Client: My target is a polymerase nucleotidyl transferase domain-containing protein from the TACK group, possibly just one domain of it: MLNGRWARYALERFSLLKRWRELAAIIARACREVAGDCEVYVVGGAVEDRLTVLSDIDVVAMVEDPALRTIDVVIAVKRRAEELGLPEDAPIDLKIFTPRNSKNSWNAAFIKKPSG

The starting minibinder is: SPSLEEALRRVEEVADSDEEETLDLLERAVEELGKLLPEKPQEIAVLGSMVEFGRKNGISPEDARVIVEVMRKLAQ

Predicted complex (target, then binder):
Amino acid sequence: MLNGRWARYALERFSLLKRWRELAAIIARACREVAGDCEVYVVGGAVEDRLTVLSDIDVVAMVEDPALRTIDVVIAVKRRAEELGLPEDAPIDLKIFTPRNSKNSWNAAFIKKPSG
Amino acid sequence: SPSLEEALRRVEEVADSDEEETLDLLERAVEELGKLLPEKPQEIAVLGSMVEFGRKNGISPEDARVIVEVMRKLAQ
Repeated sequence: MLNGRWARYALERFSLLKRWRELAAIIARACREVAGDCEVYVVGGAVEDRLTVLSDIDVVAMVEDPALRTIDVVIAVKRRAEELGLPEDAPIDLKIFTPRNSKNSWNAAFIKKPSG
Repeated sequence: SPSLEEALRRVEEVADSDEEETLDLLERAVEELGKLLPEKPQEIAVLGSMVEFGRKNGISPEDARVIVEVMRKLAQ
């Protein structure tokens, strides 16, 4: 627990959560650079307008090669995203799925990666 | 809103001495602010969740004053 300062941290966290489309676009670019064919979606509370201060931005990266479903790739994508401007404390929950293991019941927003 | 401002003023009066009353007043303030800002449901939900977090984990006078500050800015 933060020593008498949790309210300001919660509000700062929410300001990042409101920018979820922008933050996910940075992830999408990073994922393509690290993993190649990578389609990024945002799911969960952000898409459903139910973010709270405790929320994460749930980002799903769809890749074709199951060998890319590793923590090392998640770390590499997040590290590259930070180089591209993702705030270091962004509340991102990044998971890598393949089409075989995805559940298709999500409300999801497809995130277009920036050109380039 | 006189009702919102009265609740916020009461928070400032009791924040240093009565944590439970502070939380009760903040909850009332969230309800009043929600009536004033029906177009901002996410902000109201966030403030409500912060009050609930404070009930579970405690709320300092500093945290209460930050929440009051934000509510006043939203009400402008």

Where do they meet?

Consultant: The binder's third and fourth helices face a helical stretch of the target that includes Trp6, Ala7, Arg8, Leu11 and Phe14, beside a target loop running from Asp49 to Val53. All structures and binding changes here come from computational prediction, not measurement. Each variant is compared with the template, the best design so far.

Client: What about Met50Ile with Ser60Asp? The binder's Met50 rests against target Trp6, Ala7 and Leu11, while its loop residue Ser60 grazes target Gly4.

Consultant: The predicted effect is negative, and no reliable pose emerges. Branched isoleucine may fit less well than flexible methionine, but either replacement could be responsible.

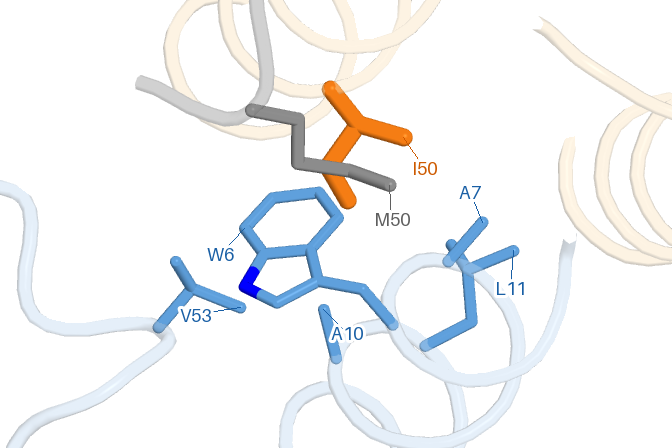
Met50Ile is shown with the old side chain in gray, the new one in orange, and target residues including Trp6, Ala7 and Leu11 in blue. Throughout, dashed lines are the polar contacts of just the one model drawn; only those that persist from model to model count as bonds in the text.

Client: And Ile67Asn, in the fourth helix? The isoleucine only brushes target Trp6 and Ala7.

Consultant: That variant comes out behind in the prediction. Its placement is uncertain, though a polar side chain might disturb the binder's own hydrophobic packing.

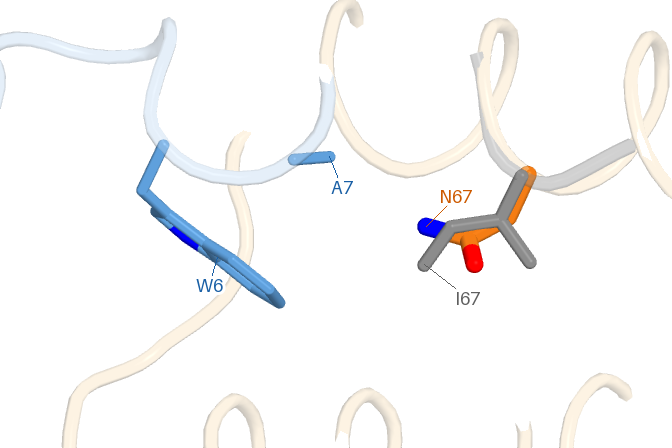
Ile67Asn is overlaid on the template's pose beside target Trp6 and Ala7.

Client: On the same helix, Val66 lies against target Ala7 and Arg8. What does Val66Glu do?

Consultant: Predicted binding is about the same, so valine stays. Glutamate could in principle pair with the arginine, but there is no dependable pose to support that.

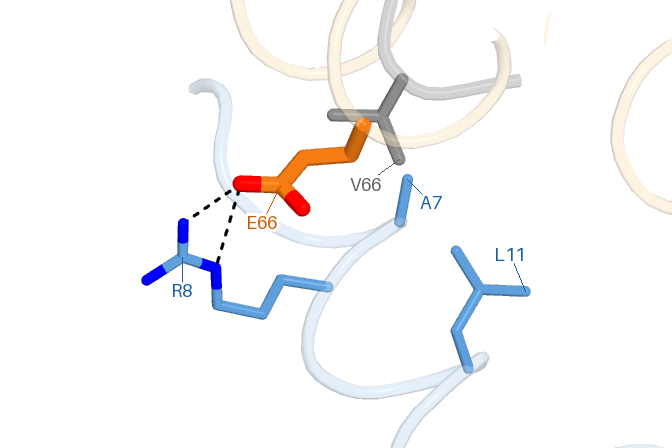
Val66Glu appears with target Ala7, Arg8 and Leu11.

Client: How about Phe53Ala, in the third helix, where the ring meets target Trp6?

Consultant: It is predicted to diminish binding. The pose is unresolved, but alanine is plausibly too small to cover the tryptophan.

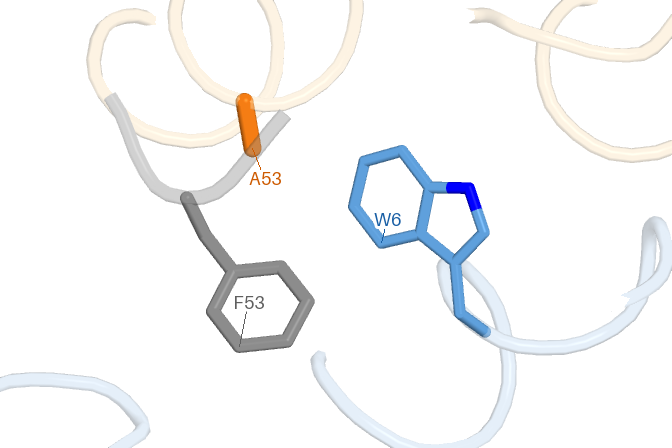
Phe53Ala is shown beside target Trp6.

Client: What if Gly58Met accompanies Val66Tyr? The loop glycine skims target Trp6, and the valine contacts target Ala7 and Arg8.

Consultant: The modelled interaction gets weaker, with no trustworthy placement. Both replacements add bulk, so crowding is possible, but their effects cannot be separated.

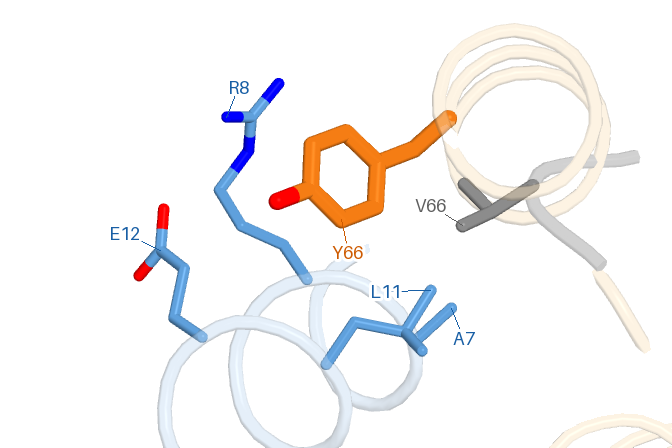
Val66Tyr appears with target Ala7, Arg8, Leu11 and Glu12.

Client: And Gln42Ile with Met50Leu, both in the third helix? The glutamine hydrogen-bonds to target Asp49, and the methionine touches target Trp6, Ala7 and Leu11.

Consultant: This pair falls behind in the prediction, leaving the starting design as the template. No clear pose results. Isoleucine cannot make glutamine's side-chain hydrogen bond, and leucine has less reach than methionine; either might matter.

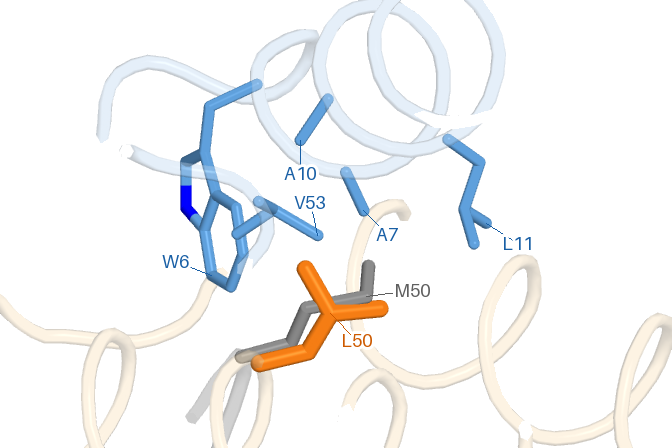
Met50Leu is drawn among target Trp6, Ala7, Ala10, Leu11 and Val53.

Client: What about Ala45Phe with Val46Leu, on that same helix? The alanine has no consistent target contact, and the valine sits against target Phe14 and Val53.

Consultant: The predicted effect is strongly positive, and this becomes the template. The new Phe45 lies along target Arg50, Leu51 and Thr52, while Leu46 keeps valine's partners and adds target Thr52. Binder Gln42 trades its hydrogen bond to target Asp49 for one to the backbone of target Arg50. The larger hydrophobic side chains probably fill space along the loop, though this variant alone cannot divide the credit.

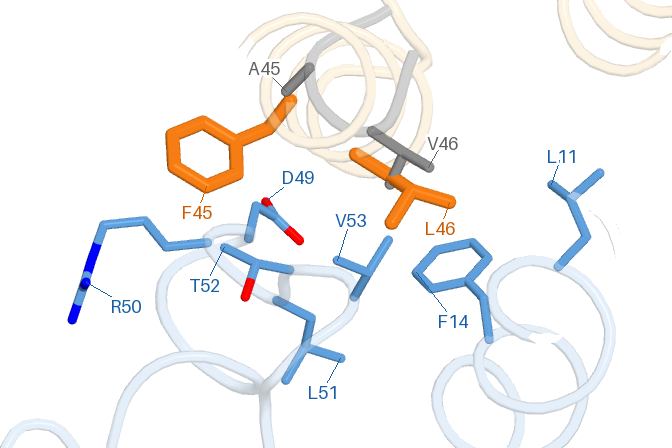
Ala45Phe and Val46Leu appear with target Phe14 and the loop from Asp49 to Val53.

Client: What happens with Leu46Val alone? The leucine touches target Phe14, Thr52 and Val53.

Consultant: The modelled interaction weakens, so leucine stays. Valine retains only target Phe14, and binder Gln42 loses its bond to the backbone of target Arg50. This suggests that leucine's extra reach contributes to the pair's gain.

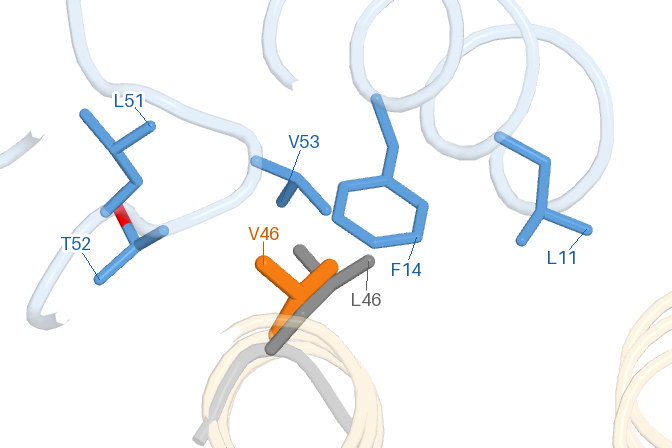
Leu46Val is shown with target Phe14, Thr52 and Val53.

Client: Binder Pro41, early in the third helix, leans on target Asp49. What about Pro41Gln?

Consultant: The prediction is essentially level, and the template keeps proline. Glutamine hardly reaches the aspartate, so that contact seems to matter little.

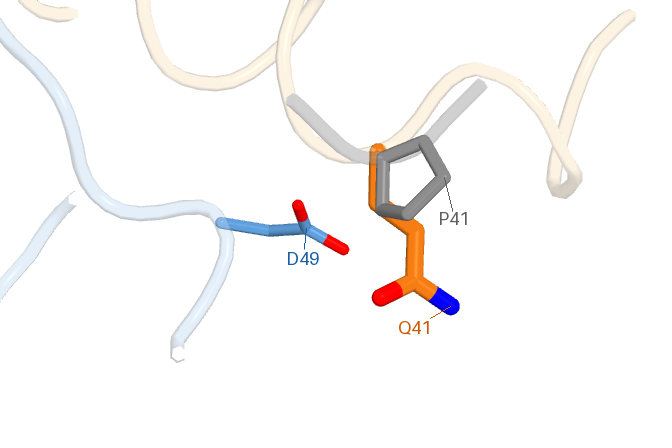
Pro41Gln is drawn beside target Asp49.

Client: And Phe45Arg, replacing the ring that lies along target Arg50, Leu51 and Thr52?

Consultant: It comes out behind in the prediction. Arginine forms a salt bridge and a backbone hydrogen bond with target Asp49 and still touches Arg50, but gives up target Leu51 and Thr52. Binder Gln42 also loses its bonds to the loop backbone. An exposed charge pair, competing with water, apparently cannot make up for those losses.

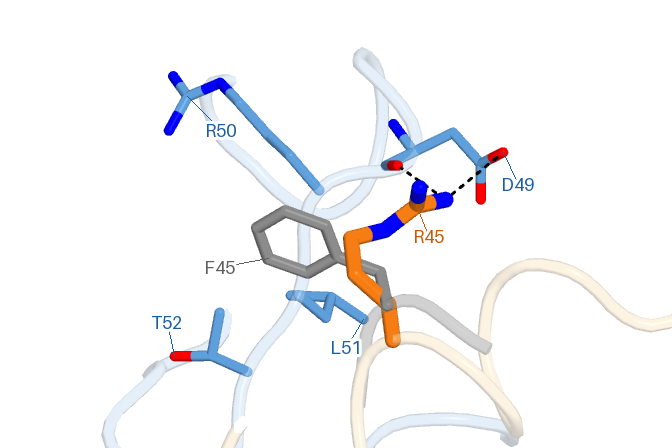
Phe45Arg appears with target Asp49, Arg50, Leu51 and Thr52.

Client: What about Glu43Tyr with Asp63Lys? Binder Glu43 grazes target Lys18. Asp63, in the fourth helix, nestles against target Gly4, Trp6 and Ala7, hydrogen-bonding to Trp6 and to the backbone of Trp6 and Ala7.

Consultant: Together they are predicted to diminish binding sharply, and no pose is reliable. Aspartate suits the exposed backbone amides at the start of a helix, whereas lysine cannot accept their hydrogen bonds. That is a plausible cause, although the tyrosine may contribute.

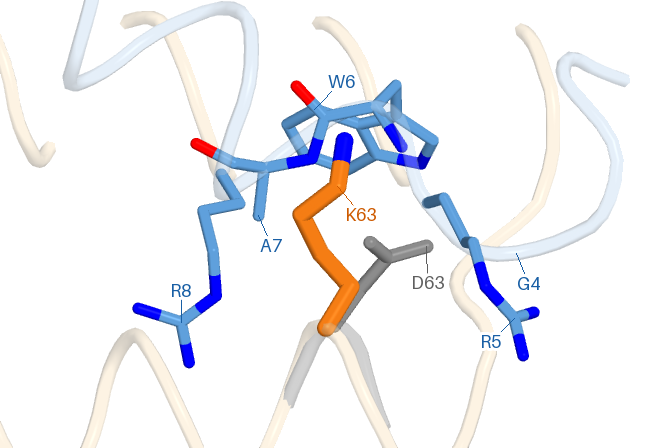
Asp63Lys is overlaid on the template's pose near target Gly4, Trp6 and Ala7.

Client: Binder Phe53 now touches target Trp6 and Val53. How does Phe53Leu fare?

Consultant: The modelled interaction gets much stronger, making this the template. Leucine contacts target Leu2 and Trp6. Elsewhere, binder Glu43 settles against target Phe14 and Lys18, and binder Leu46 reaches target Leu17, though binder Met50 loses target Trp6 and Ala7. Given the alanine result, the position seems to need hydrophobic bulk, with leucine perhaps letting the helix seat better than a rigid ring does.

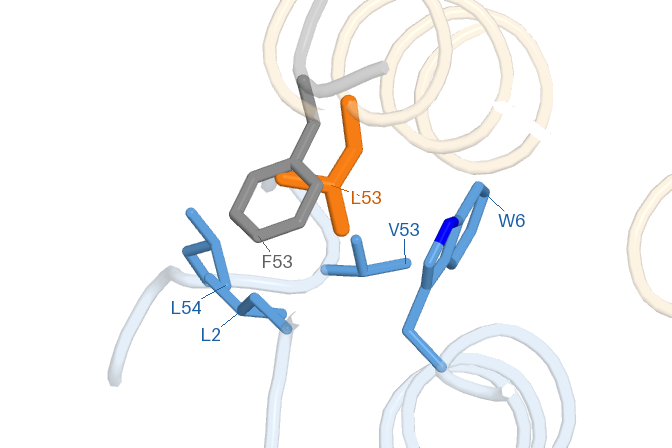
Phe53Leu is shown with target Leu2, Trp6, Val53 and Leu54.

Client: And Leu46Tyr? That leucine currently contacts target Phe14, Leu17, Lys18, Leu51, Thr52 and Val53.

Consultant: It is predicted to boost binding and is carried forward. Tyrosine fits against target Ala10, Phe14, Thr52 and Val53 and hydrogen-bonds to the Ala10 backbone. Binder Met50 regains target Trp6 and Ala7, while a few neighboring contacts lapse. The ring probably fills the space between helix and loop, with its hydroxyl anchoring the tip.

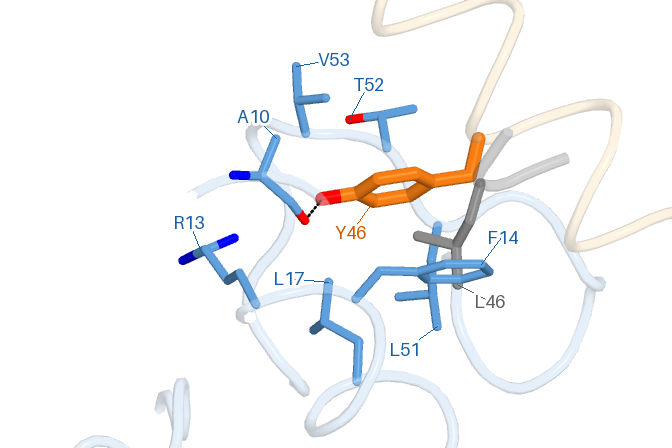
Leu46Tyr appears among target Ala10, Phe14, Thr52 and Val53.

Client: In the fourth helix, Glu69 forms a salt bridge with target Arg8. What does Glu69His do?

Consultant: The predicted effect is neutral, and glutamate stays. Histidine makes no lasting target contact, suggesting that the bridge adds little.

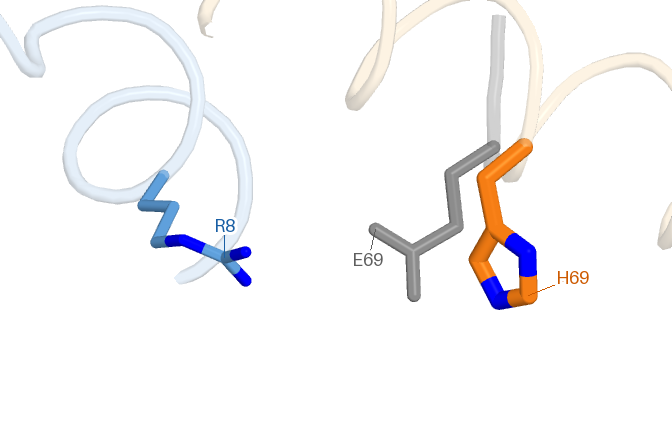
Glu69His is drawn beside target Arg8.

Client: What about Tyr46Met? The tyrosine bonds to target Ala10 and also touches Phe14, Thr52 and Val53 there.

Consultant: That variant comes out far behind in the prediction. Methionine touches target Leu11, Phe14 and Val53 but loses Ala10 and Thr52. Hydrophobic reach alone seems a poor substitute for the ring and its hydrogen bond.

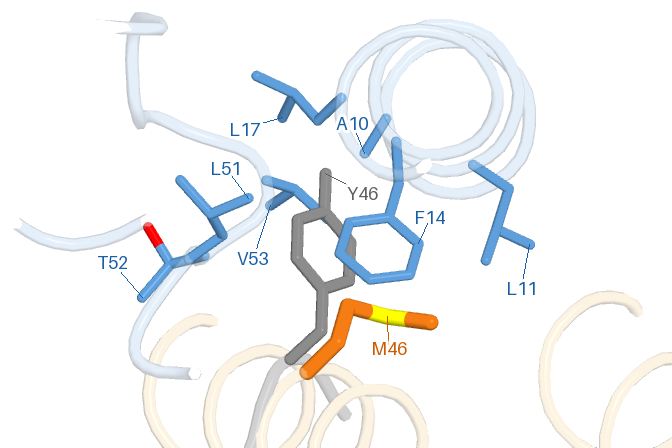
Tyr46Met is shown with target Ala10, Leu11, Phe14, Thr52 and Val53.

Client: And Ile67Lys, where the isoleucine makes only glancing contact with target Trp6 and Ala7?

Consultant: The predicted effect is strongly negative. The binder adopts a different pose, with lysine hydrogen-bonding to the backbone of target Val43. As with asparagine, a polar replacement may disrupt the packing that supports the binding face.

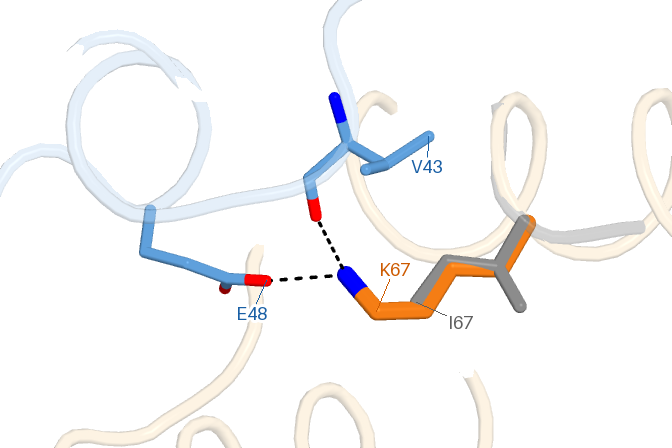
Ile67Lys appears near target Val43 and Glu48, with the template overlaid on the new pose.

Client: Binder Gln42 touches target Phe14, Asp49 and Leu51, and bonds to the backbone of target Arg50 and Leu51. What about Gln42Trp?

Consultant: The modelled interaction gets weaker. Tryptophan additionally reaches target Leu17, Lys18 and Trp20 and keeps the bond to Leu51, but loses the one to Arg50. Glutamine's precise polar fit may be worth more than the added surface.

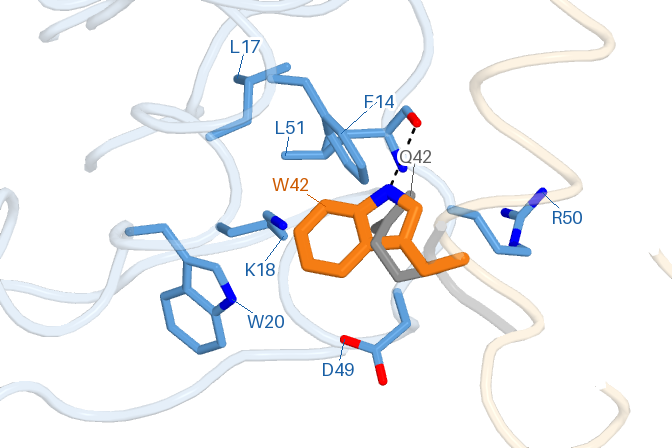
Gln42Trp is drawn with target Phe14, Leu17, Lys18, Trp20, Arg50 and Leu51.

Client: How about Pro41Ala with Ser49Ile? The proline meets target Asp49. The serine, also in the third helix, touches target Thr52 and bonds to the backbone of target Val53.

Consultant: The pair is predicted to diminish binding greatly, and its placement is uncertain. Since position 41 tolerates glutamine, suspicion falls on isoleucine, which removes a hydroxyl and adds bulk beside the loop. Neither replacement is isolated, however.

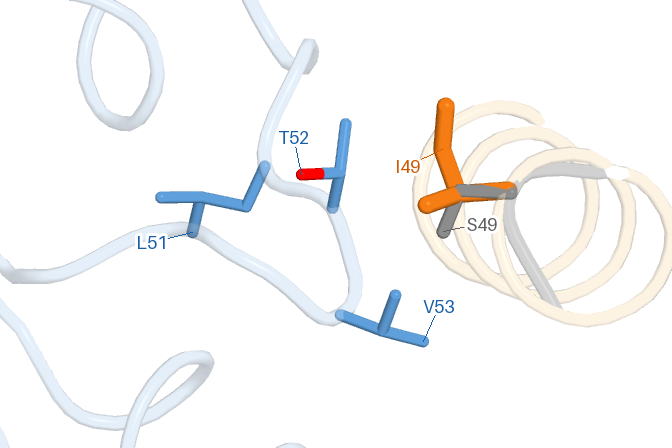
Ser49Ile is overlaid on the template's pose beside target Leu51, Thr52 and Val53.

Client: And Gly58Trp, at the loop glycine that skims target Trp6?

Consultant: Predicted binding hardly changes, so glycine stays. Tryptophan lies against target Met1 and Leu2, and its backbone hydrogen-bonds to target Trp6. The contacts do not explain why no gain follows.

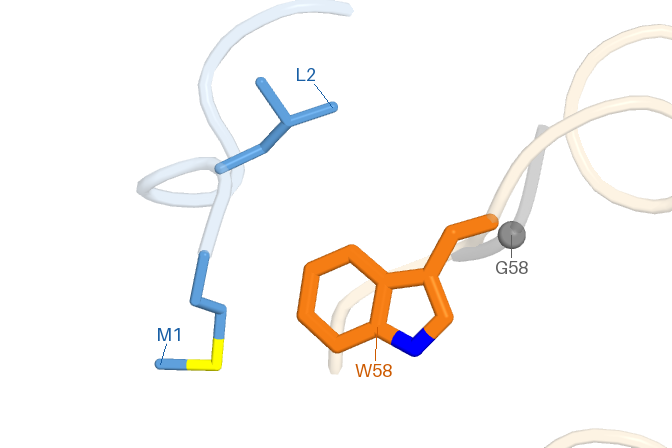
Gly58Trp appears with target Met1 and Leu2.

Client: Which design is best overall?

Consultant: The one carrying Ala45Phe, Val46Tyr and Phe53Leu, which comes out far ahead of the start in the prediction and has a confidently modelled interface: SPSLEEALRRVEEVADSDEEETLDLLERAVEELGKLLPEKPQEIFYLGSMVELGRKNGISPEDARVIVEVMRKLAQ

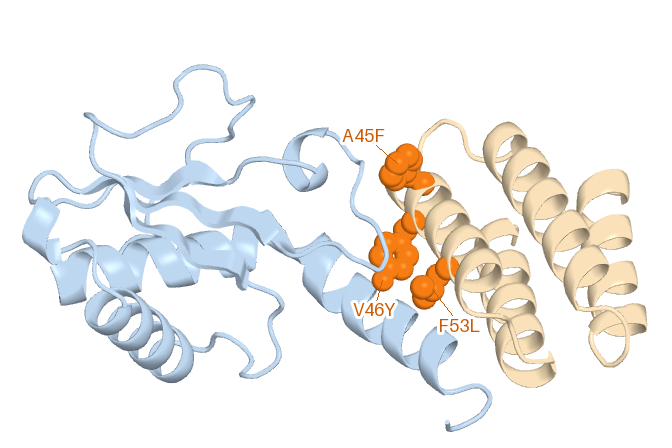
The final complex shows the target in pale blue and the binder in pale orange, with side chains that differ from the start as orange spheres.

Client: So what does this target want from a binder?

Consultant: The predictions favor a helix that spans the target's helical patch and neighboring loop. On the binder, that means an aromatic ring at 45 along the loop, tyrosine at 46 reaching the backbone of target Ala10, and a medium-sized hydrophobic residue, leucine, at 53 against target Trp6. They also favor glutamine at 42 for bonds to the loop backbone, and hydrophobic Ile67 as likely support. Binder Ser49, Met50 and Asp63 look worth keeping, though that evidence comes from paired replacements.

Binder positions 41, 58, 66 and 69 each tolerate a replacement without predicted gain. The predictions argue against polar residues at 67, small ones at 46 or 53, methionine at 46, and trading hydrogen bonds to the target's backbone for extra bulk or a salt bridge.